Mutating a minibinder against a DPANN nucleotidyltransferase domain-containing protein

The target was a nucleotidyltransferase domain-containing protein from the DPANN group.

Target sequence: MVQKRSKINVRDLEIIGVLIERKLHVRAIAQELKTSHTGVLRRIKKLVEANILDFSQKGRNNQYFLKKTAEAQAFVMMAELYKLVKTLQKYHLLRGIVEKIKQDNRIKLAVLFGSFANGTAGKNSDIDIFIETSNKNLRKELSFLDSKLSIKIGKYDQKSQLFKEIEKKHVIIKGVEEYLEKTEFFEKIA

Starting binder: DDDDVEAIEDEILMVLFILMALEKMYSSGKISEKEYNRLYSRAFNYLMKLVAKIFERRRRRRRR

Here is the predicted structure of the unmutated complex.
């Protein structure tokens, strides 16, 4: 089995990813990642030492969360991009669609949501993508890429029910830095 | 500008794919542990440099 060779590695991005906008104890993190409690705890200790995570005590267990530090923000950006890597490895049909979106200079922010972002997509699932634009022709053009595409367009609005769903579980296709600014994920960095 | 951030994010994505591929090559016996450690460290260090570029651009924008 491959041993870890650095203090922080790409597998740690999975832990960071499940902690975006959440506080979780080790058991919940291990359950979500379908991995061992002991392994997660070992990695969490490294992330605390690296000034990326902190914890607060709730009953008998520590709840872990992301610090508001430059280190944590850097790893959140990498974790968001790593979610796309994992999604494209799981759902090969998305690769051509993602490539077309990334190549289109009219698109600055595109976010996958729904069952494909949740990892629960089946053969008949819609491919739900939000694109921040008012260009209806762009929506029509992209919809021809695949009959399963369900393109939502508009302005990002944190208060709408659509964007509350997106914030809970999403995979950013394009514009990670733009997304983090719009959601005010980190208010200020010292 | 915004186009430069997009290019940096695309490059970060490519490096993340490379890191995943290195893990698969090592786990399947296609490269040695020493080769894996060397290549992984170089790729990860490069990844951290790319992320730092985005933070430098964010600081410049926030000054205005």
């Amino acid at each position: 089995m491959v041993q870890k060779r650095s203090k922080i590695n790409v597998r740690d991005l999975e832990i960071i990813g499940v902690l975006i906008e959440r506080k979780l104890h080790v058991r919940a993190i291990a359950q979500e990642l379908k991995t061992s409690h002991t392994g997660v705890l070992r990695r969490i200790k490294k992330l605390v030492e690296a000034n990326i995570l902190d914890f607060s005590q709730k009953g008998r267990n520590n709840q872990y969360f992301l610090k508001k530090t430059a280190e944590a923000q850097a790893f959140v950006m990498m974790a968001e991009l790593y979610k796309l890597v994992k999604t494209l490895q799981k759902y090969h049909l998305l690769r051509g669609i993602v490539e077309k979106i990334k190549q289109d200079n009219r698109i600055k922010l595109a976010v996958l949501f729904g069952s494909f972002a949740n990892g629960t997509a089946g053969k008949n699932s819609d491919i739900d993508i939000f694109i921040e634009t008012s260009n209806k022709n762009l929506r029509k053009e992209l919809s021809f890429l695949d009959s399963k595409l369900s393109i939502k367009i508009g302005k990002y609005d944190q208060k709408s029910q659509l964007f509350k769903e997106i914030e809970k579980k999403h995979v950013i296709i394009k514009g990670v830095e733009e997304y983090l600014e719009k959601t005010e994920f980190f208010e200020k960095i010292a | 500008d915004d186009d430069d951030v997009e290019a940096i994010e695309d490059e970060i994505l490519m490096v993340l794919f490379i890191l995943m591929a290195l893990e698969k090559m090592y786990s399947s016996g296609k490269i040695s542990e020493k080769e894996y450690n060397r290549l992984y460290s170089r790729a990860f260090n490069y990844l951290m440099k790319l992320v730092a570029k985005i933070f430098e651009r964010r600081r410049r924008r926030r000054r205005r």

Every structure and every effect on binding described here came from computation, with nothing measured experimentally.

1. The first round put Ile12→Trp in the binder's helix 1 and Tyr36→Phe and Arg62→Val in helix 2, a combination predicted to be severely damaging. The variant could not be placed reliably on the target, so the starting design remained the reference. Only Ile12 had held a steady contact, against target Leu81. Tryptophan may have been too bulky there, though it was not tested alone.

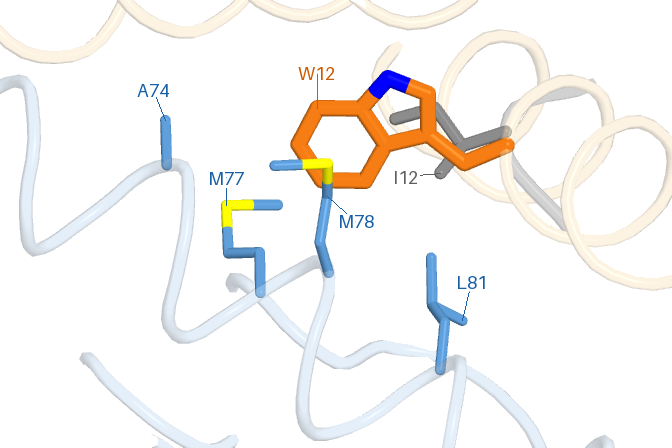
Ile12→Trp is shown with the old side chain gray, the new one orange, and target Ala74, Met77, Met78 and Leu81 blue. The close-ups each come from a single predicted structure, whose polar contacts are dashed; the text follows the consensus of the predictions, so the two can differ.

2. Glu6→Val, Phe17→Leu, Glu33→Thr and Asn37→His were together predicted to be damaging. On helix 1, Val6 still touched target Lys174 but could not replace glutamate's salt bridges to that lysine and Lys108. Leu17 kept target Val85 and lost Leu88. Binder positions 33 and 37 had no stable partners before or after, so the helix 1 losses seemed the likelier cause.

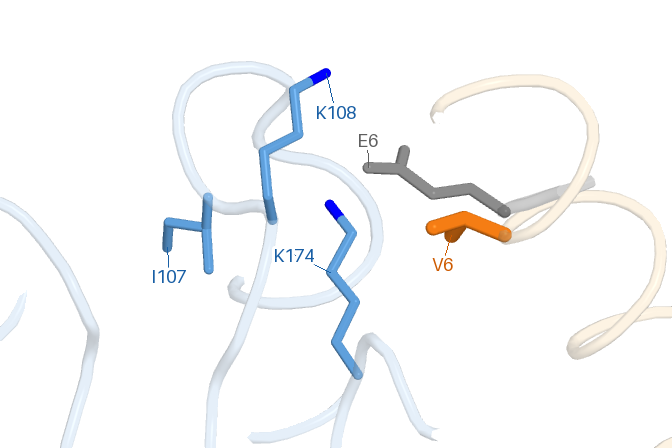
Glu6→Val is shown beside target Ile107, Lys108 and Lys174.

3. Asp3→Glu, Asn37→Asp and Phe44→Trp were predicted to be advantageous, and all three entered the reference. On helix 2, Phe44 had rested against target loop residues Ile8 and Asn9, and the larger indole also reached Val10 and Phe75. Glu3 gave up a salt bridge to target Lys108, while Asp37 only grazed target Val2. Broader packing by Trp44 was the most plausible benefit, although it was not isolated.

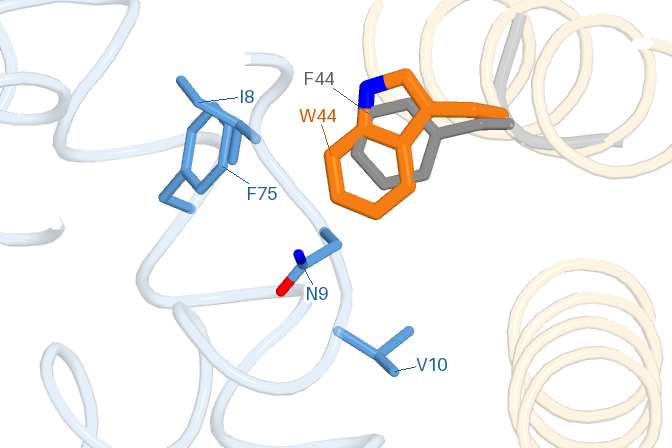
Phe44→Trp is shown among target Ile8, Asn9, Val10 and Phe75.

4. Combining Glu6→Trp, Tyr40→Asn and Arg58→Tyr was predicted to be tolerated, with no clear change, and the reference stood. Trp6 lay against target Lys108 and Lys174, and Tyr58 against target Glu177, Glu181 and Phe186, both replacing salt bridges with packing. Asn40 hydrogen-bonded to the target backbone at Ile8, where tyrosine had used Val10. The gains and losses may have cancelled.

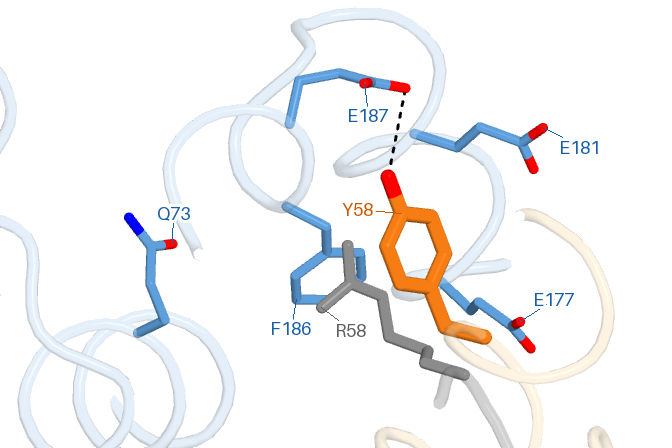
Arg58→Tyr is shown with target Gln73, Glu177, Glu181, Phe186 and Glu187.

5. For Asp2→Gln, Glu9→Leu, Trp44→Asn and Arg61→Glu, the predicted effect was severely damaging. Glu9 had hydrogen-bonded to the target backbone at Gly175, Val176 and Glu177, which a leucine side chain cannot do. Asn44 lost the indole's contacts with target Asn9, Val10 and Phe75, and Glu61 faced target Glu177 with a like charge in place of a salt bridge. The binder shifted, and any of these changes could have contributed.

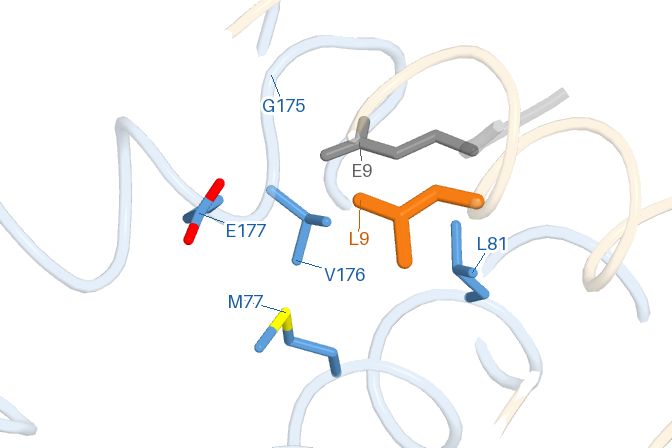
Glu9→Leu is shown near target Met77, Leu81, Gly175, Val176 and Glu177.

6. This round tried Leu13→Ala, Glu23→Val, Phe55→Tyr and Arg62→Ile, and was predicted to be highly damaging. Binder Leu13 had covered target Leu81, Leu84 and Val85, Glu23 had paired with target Arg11, and Arg62 with target Glu181 and Glu187. The variant docked differently, with Ala13 beside target Ile8 and Asn9. Removing packing and charge pairs together probably undermined the original arrangement.

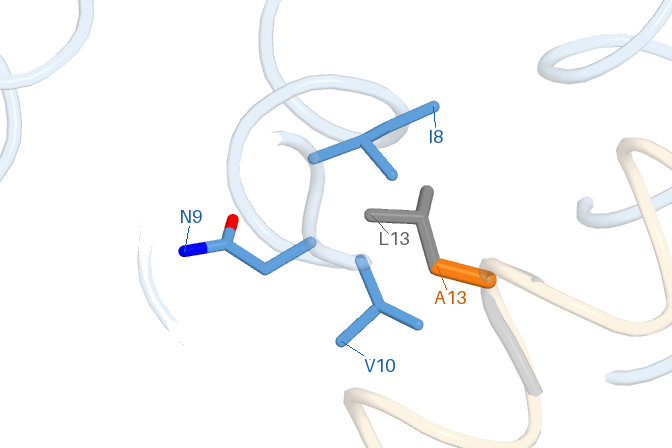
Leu13→Ala is shown with target Ile8, Asn9 and Val10, the old binder superimposed on the new pose.

7. Glu6→Trp, Leu13→Glu, Tyr36→Phe and Tyr40→Asn were predicted to be advantageous and were carried forward as the new reference. Trp6 spread across target Asn105, Ile107, Lys108 and Lys174. Glu13 still touched target Leu81 and Val85 while adding a salt bridge to Lys102, and neither Phe36 nor Asn40 had a steady partner. Round 4 had included Trp6 and Asn40 without a net gain, suggesting that Glu13 or the retention of Arg58 mattered.

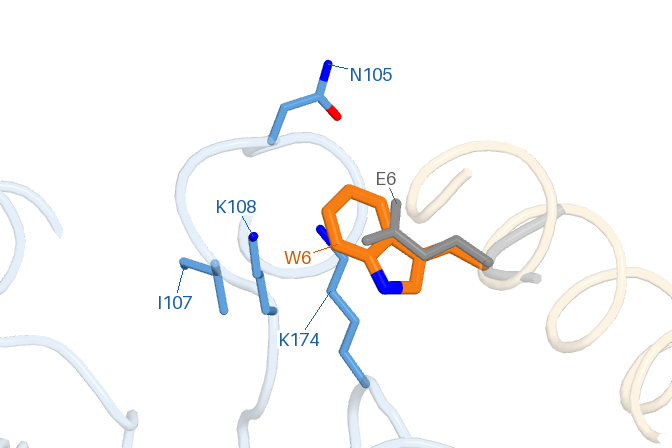
Glu6→Trp is shown against target Asn105, Ile107, Lys108 and Lys174.

8. Asp2→Asn, Glu3→Gly, Glu9→Lys and Leu47→Ala came out as severely damaging in the prediction. Lys9 formed a salt bridge with target Glu177 but gave up all three backbone hydrogen bonds, apparently a poor exchange. Asn2 also lost a salt bridge to target Lys108, and Gly3 a hydrogen bond to target Asn105. Ala47 still reached target Met78.

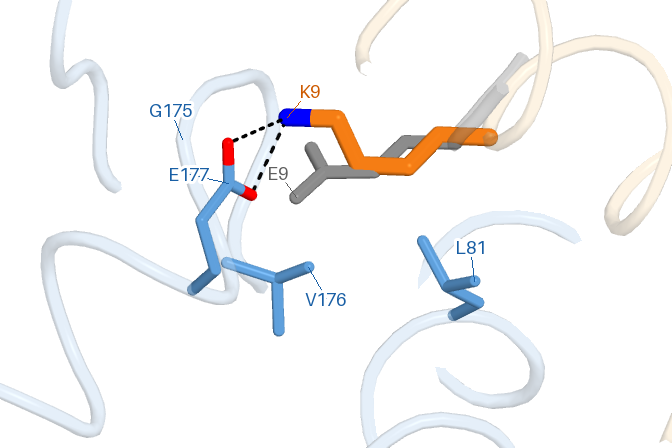
Glu9→Lys is shown with target Leu81, Gly175, Val176 and Glu177.

9. The set Glu9→Arg, Glu13→Asp, Val51→Glu and Phe55→Tyr was predicted to be highly damaging. No dependable docking emerged, leaving only the old contacts as clues. Val51 had sat against target Ala74 and Met78, a nonpolar patch likely to disfavor a carboxylate. Arginine at binder position 9 also could not accept backbone hydrogen bonds as glutamate can.

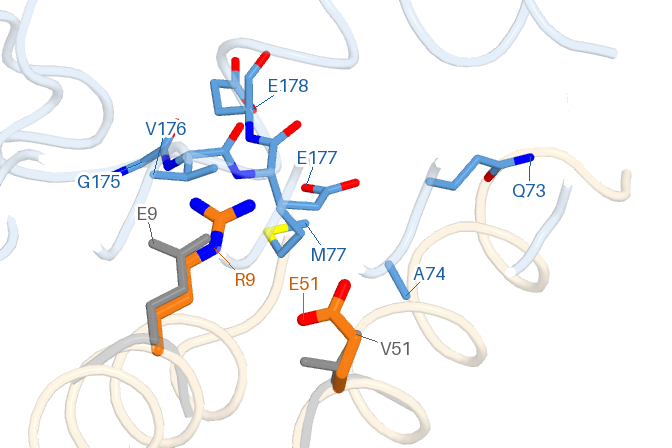
Val51→Glu and Glu9→Arg are overlaid on the earlier design's pose, near target Ala74, Met77 and Gly175 through Glu178.

10. With Glu9→Asn, Glu13→His, Phe17→Leu and Glu33→Ala, the round was predicted to be severely damaging. The shorter, neutral Asn9 hydrogen-bonded only to target Glu177. His13 and Ala33 lost salt bridges to target Lys102 and Lys4, respectively, and Leu17 no longer reached target Gln89. The cost may have accumulated across these sites.

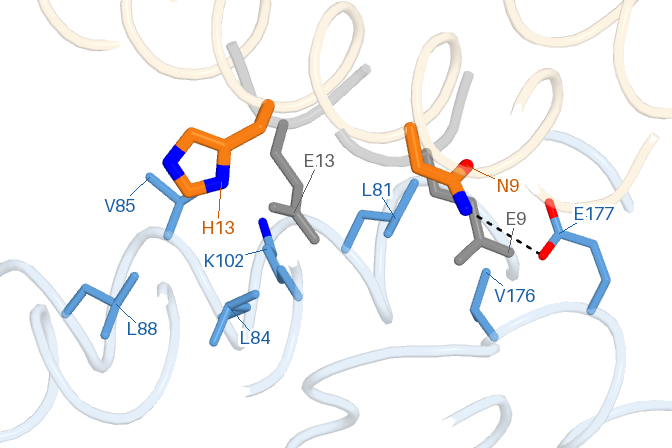
Glu13→His and Glu9→Asn are shown with target Leu81, Val85, Lys102, Val176 and Glu177.

11. Glu3→Asp, Trp6→Phe and Glu13→Ile were predicted to be tolerated, roughly neutral overall, and were not adopted. Phe6 kept target Lys108 and Lys174 but lost Asn105 and Ile107, while Asp3 only brushed target Asn105. Ile13 touched target Leu81 and could not pair with Lys102. Binder Glu9 took over that salt bridge, which may have compensated.

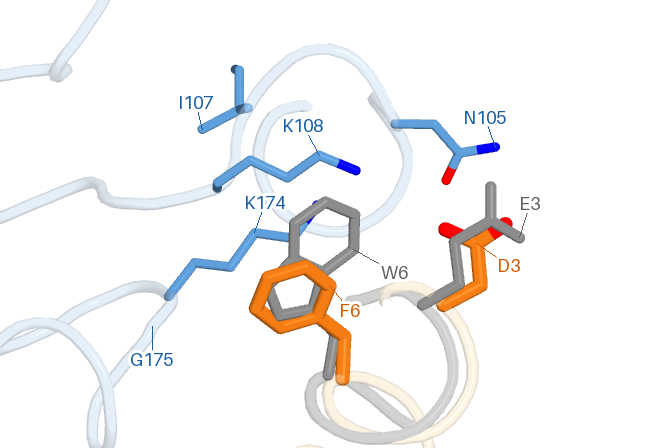
Trp6→Phe and Glu3→Asp are shown beside target Asn105, Ile107, Lys108 and Lys174.

12. The mutations Phe17→Gln, Met48→Ser, Phe55→His and Arg58→Trp were predicted to be damaging. Ser48 left target Met78 for a hydrogen bond to Arg5, His55 hydrogen-bonded to target Gln73, and Gln17 lost target Gln89. Trp58 packed broadly but forfeited salt bridges to target Glu181 and Glu187. The new contacts perhaps could not repay the loss of charge pairs and three hydrophobic side chains.

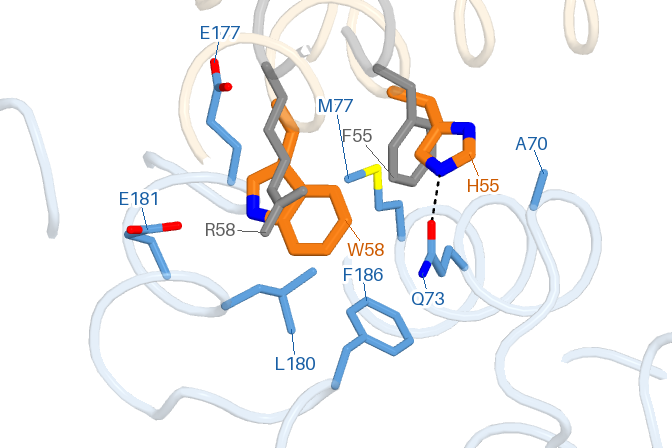
Arg58→Trp and Phe55→His are shown among target Ala70, Gln73, Met77, Glu177, Glu181 and Phe186.

13. Asp10→Ser, Ile12→Tyr, Leu16→Phe and Tyr26→Val, all on helix 1, were predicted to be highly damaging. Ser10 lost the salt bridge to target Lys102, Tyr12 stayed on target Leu81, and Val26 hardly met the target. Phe16 added target Val10, Leu13, Met78 and Val85 to its neighbors, so contacts alone did not explain so large a drop. Two bigger rings may have crowded the area around target Leu81.

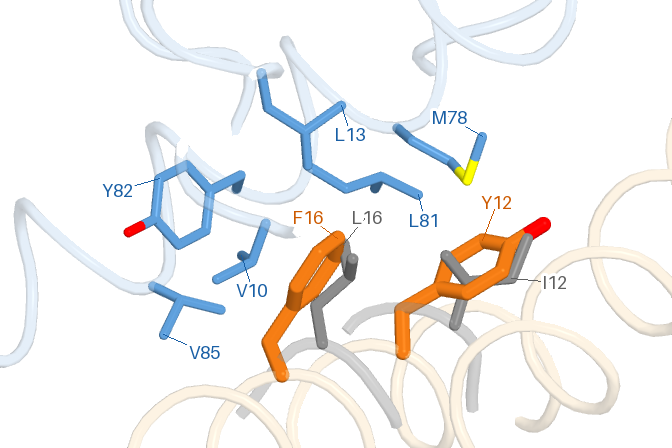
Leu16→Phe and Ile12→Tyr are shown with target Val10, Leu13, Met78, Leu81, Tyr82 and Val85.

14. Introducing Glu23→Ile, Glu33→Gln and Phe55→Tyr was predicted to be severely damaging. Glu23 had held target Arg11 and the Val10 backbone, and Glu33 had paired with target Lys4. The binder adopted another pose, with Ile23 on target Met77 and Leu81. Round 6 had also moved the binder with a hydrophobic residue 23 plus Tyr55, so those two influences could not be separated.

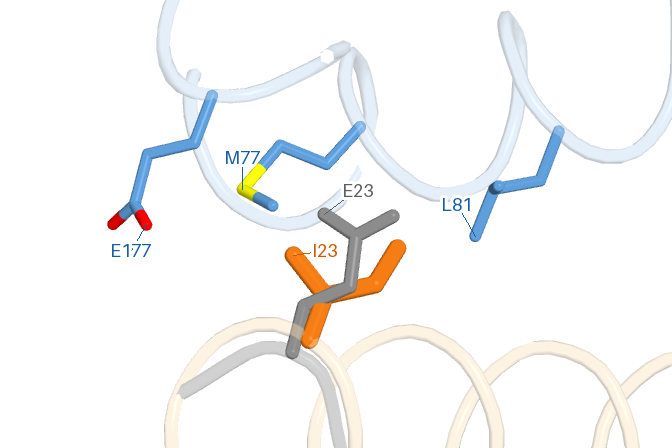
Glu23→Ile is shown near target Met77, Leu81 and Glu177, the old binder superimposed on the new pose.

15. For Asp10→Arg, Phe17→Trp, Glu23→Lys and Phe55→Leu, the computed outcome was damaging. Arg10 paired with target Glu99 where aspartate had paired with Lys102, and Lys23 put a positive charge beside target Arg11. Leu55 kept target Ala74 but lost Gln73 and Phe186. Trp17 gained target Leu88, seemingly too little to offset the rest.

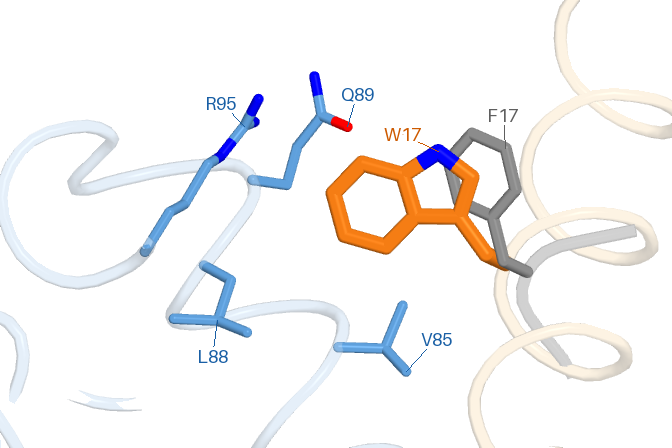
Phe17→Trp is shown beside target Val85, Leu88, Gln89 and Arg95.

16. Glu9→Met, Phe17→Val and Glu33→Arg were predicted to be damaging. Met9 settled against target Met77 and Leu81 without glutamate's backbone hydrogen bonds, Val17 lost target Gln89, and Arg33 lost the pairing with target Lys4. As in round 5, hydrophobic packing seemed a poor substitute at binder position 9, though the other mutations may have shared the cost.

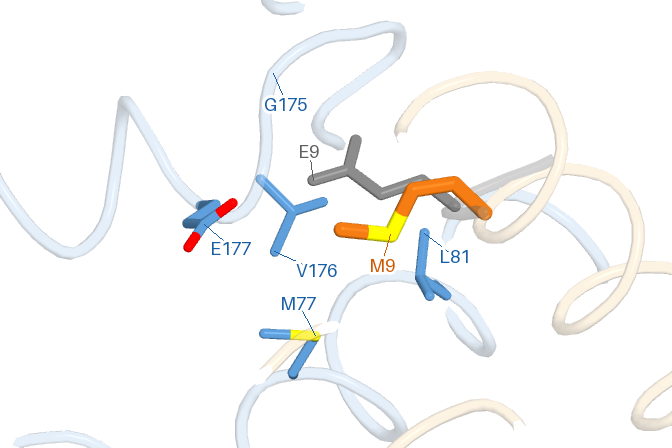
Glu9→Met is shown with target Met77, Leu81, Gly175, Val176 and Glu177.

The best design by prediction was the reference from round 7. It differed from the start by Asp3→Glu, Glu6→Trp, Leu13→Glu, Tyr36→Phe, Asn37→Asp, Tyr40→Asn and Phe44→Trp, and its interface was modelled with confidence.

Final binder: DDEDVWAIEDEIEMVLFILMALEKMYSSGKISEKEFDRLNSRAWNYLMKLVAKIFERRRRRRRR

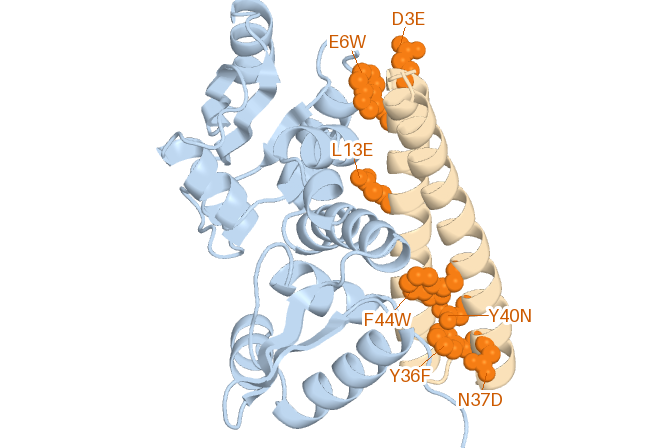
The whole final complex is shown with the target pale blue, the binder pale orange, and side chains that differ from the start as orange spheres.

Because mutations always came in groups, preferences at single positions remained inferences. The predictions favored a hydrophobic center, with binder Ile12, Leu16, Phe17 and Met20 over target Leu81, Tyr82 and Val85, and binder Leu47, Met48, Val51, Ile54 and Phe55 over target Ala74, Met77 and Met78. They also favored tryptophan at binder position 44, against target Ile8, Asn9 and Phe75, and accommodated either tryptophan or phenylalanine at position 6, against target Lys108 and Lys174.

Around that center, the predictions favored matched polar groups. Binder Glu9 engaged the target backbone from Gly175 to Glu177, and every variant that replaced it fared worse. Binder Asp10 and Glu13 paired with target Lys102, although a variant with Ile13 did about as well. Binder Glu23 and Glu33 met target Arg11 and Lys4, while binder Arg58, Arg61 and Arg62 faced the target's acidic patch of Glu177, Glu181 and Glu187.

The predictions disfavored combinations that put a large aromatic at binder position 12, replaced Phe17 or Phe55, removed the acids at 9, 10, 23 or 33, made positions 44, 48 or 51 polar, or set a like charge beside target Arg11 or Glu177.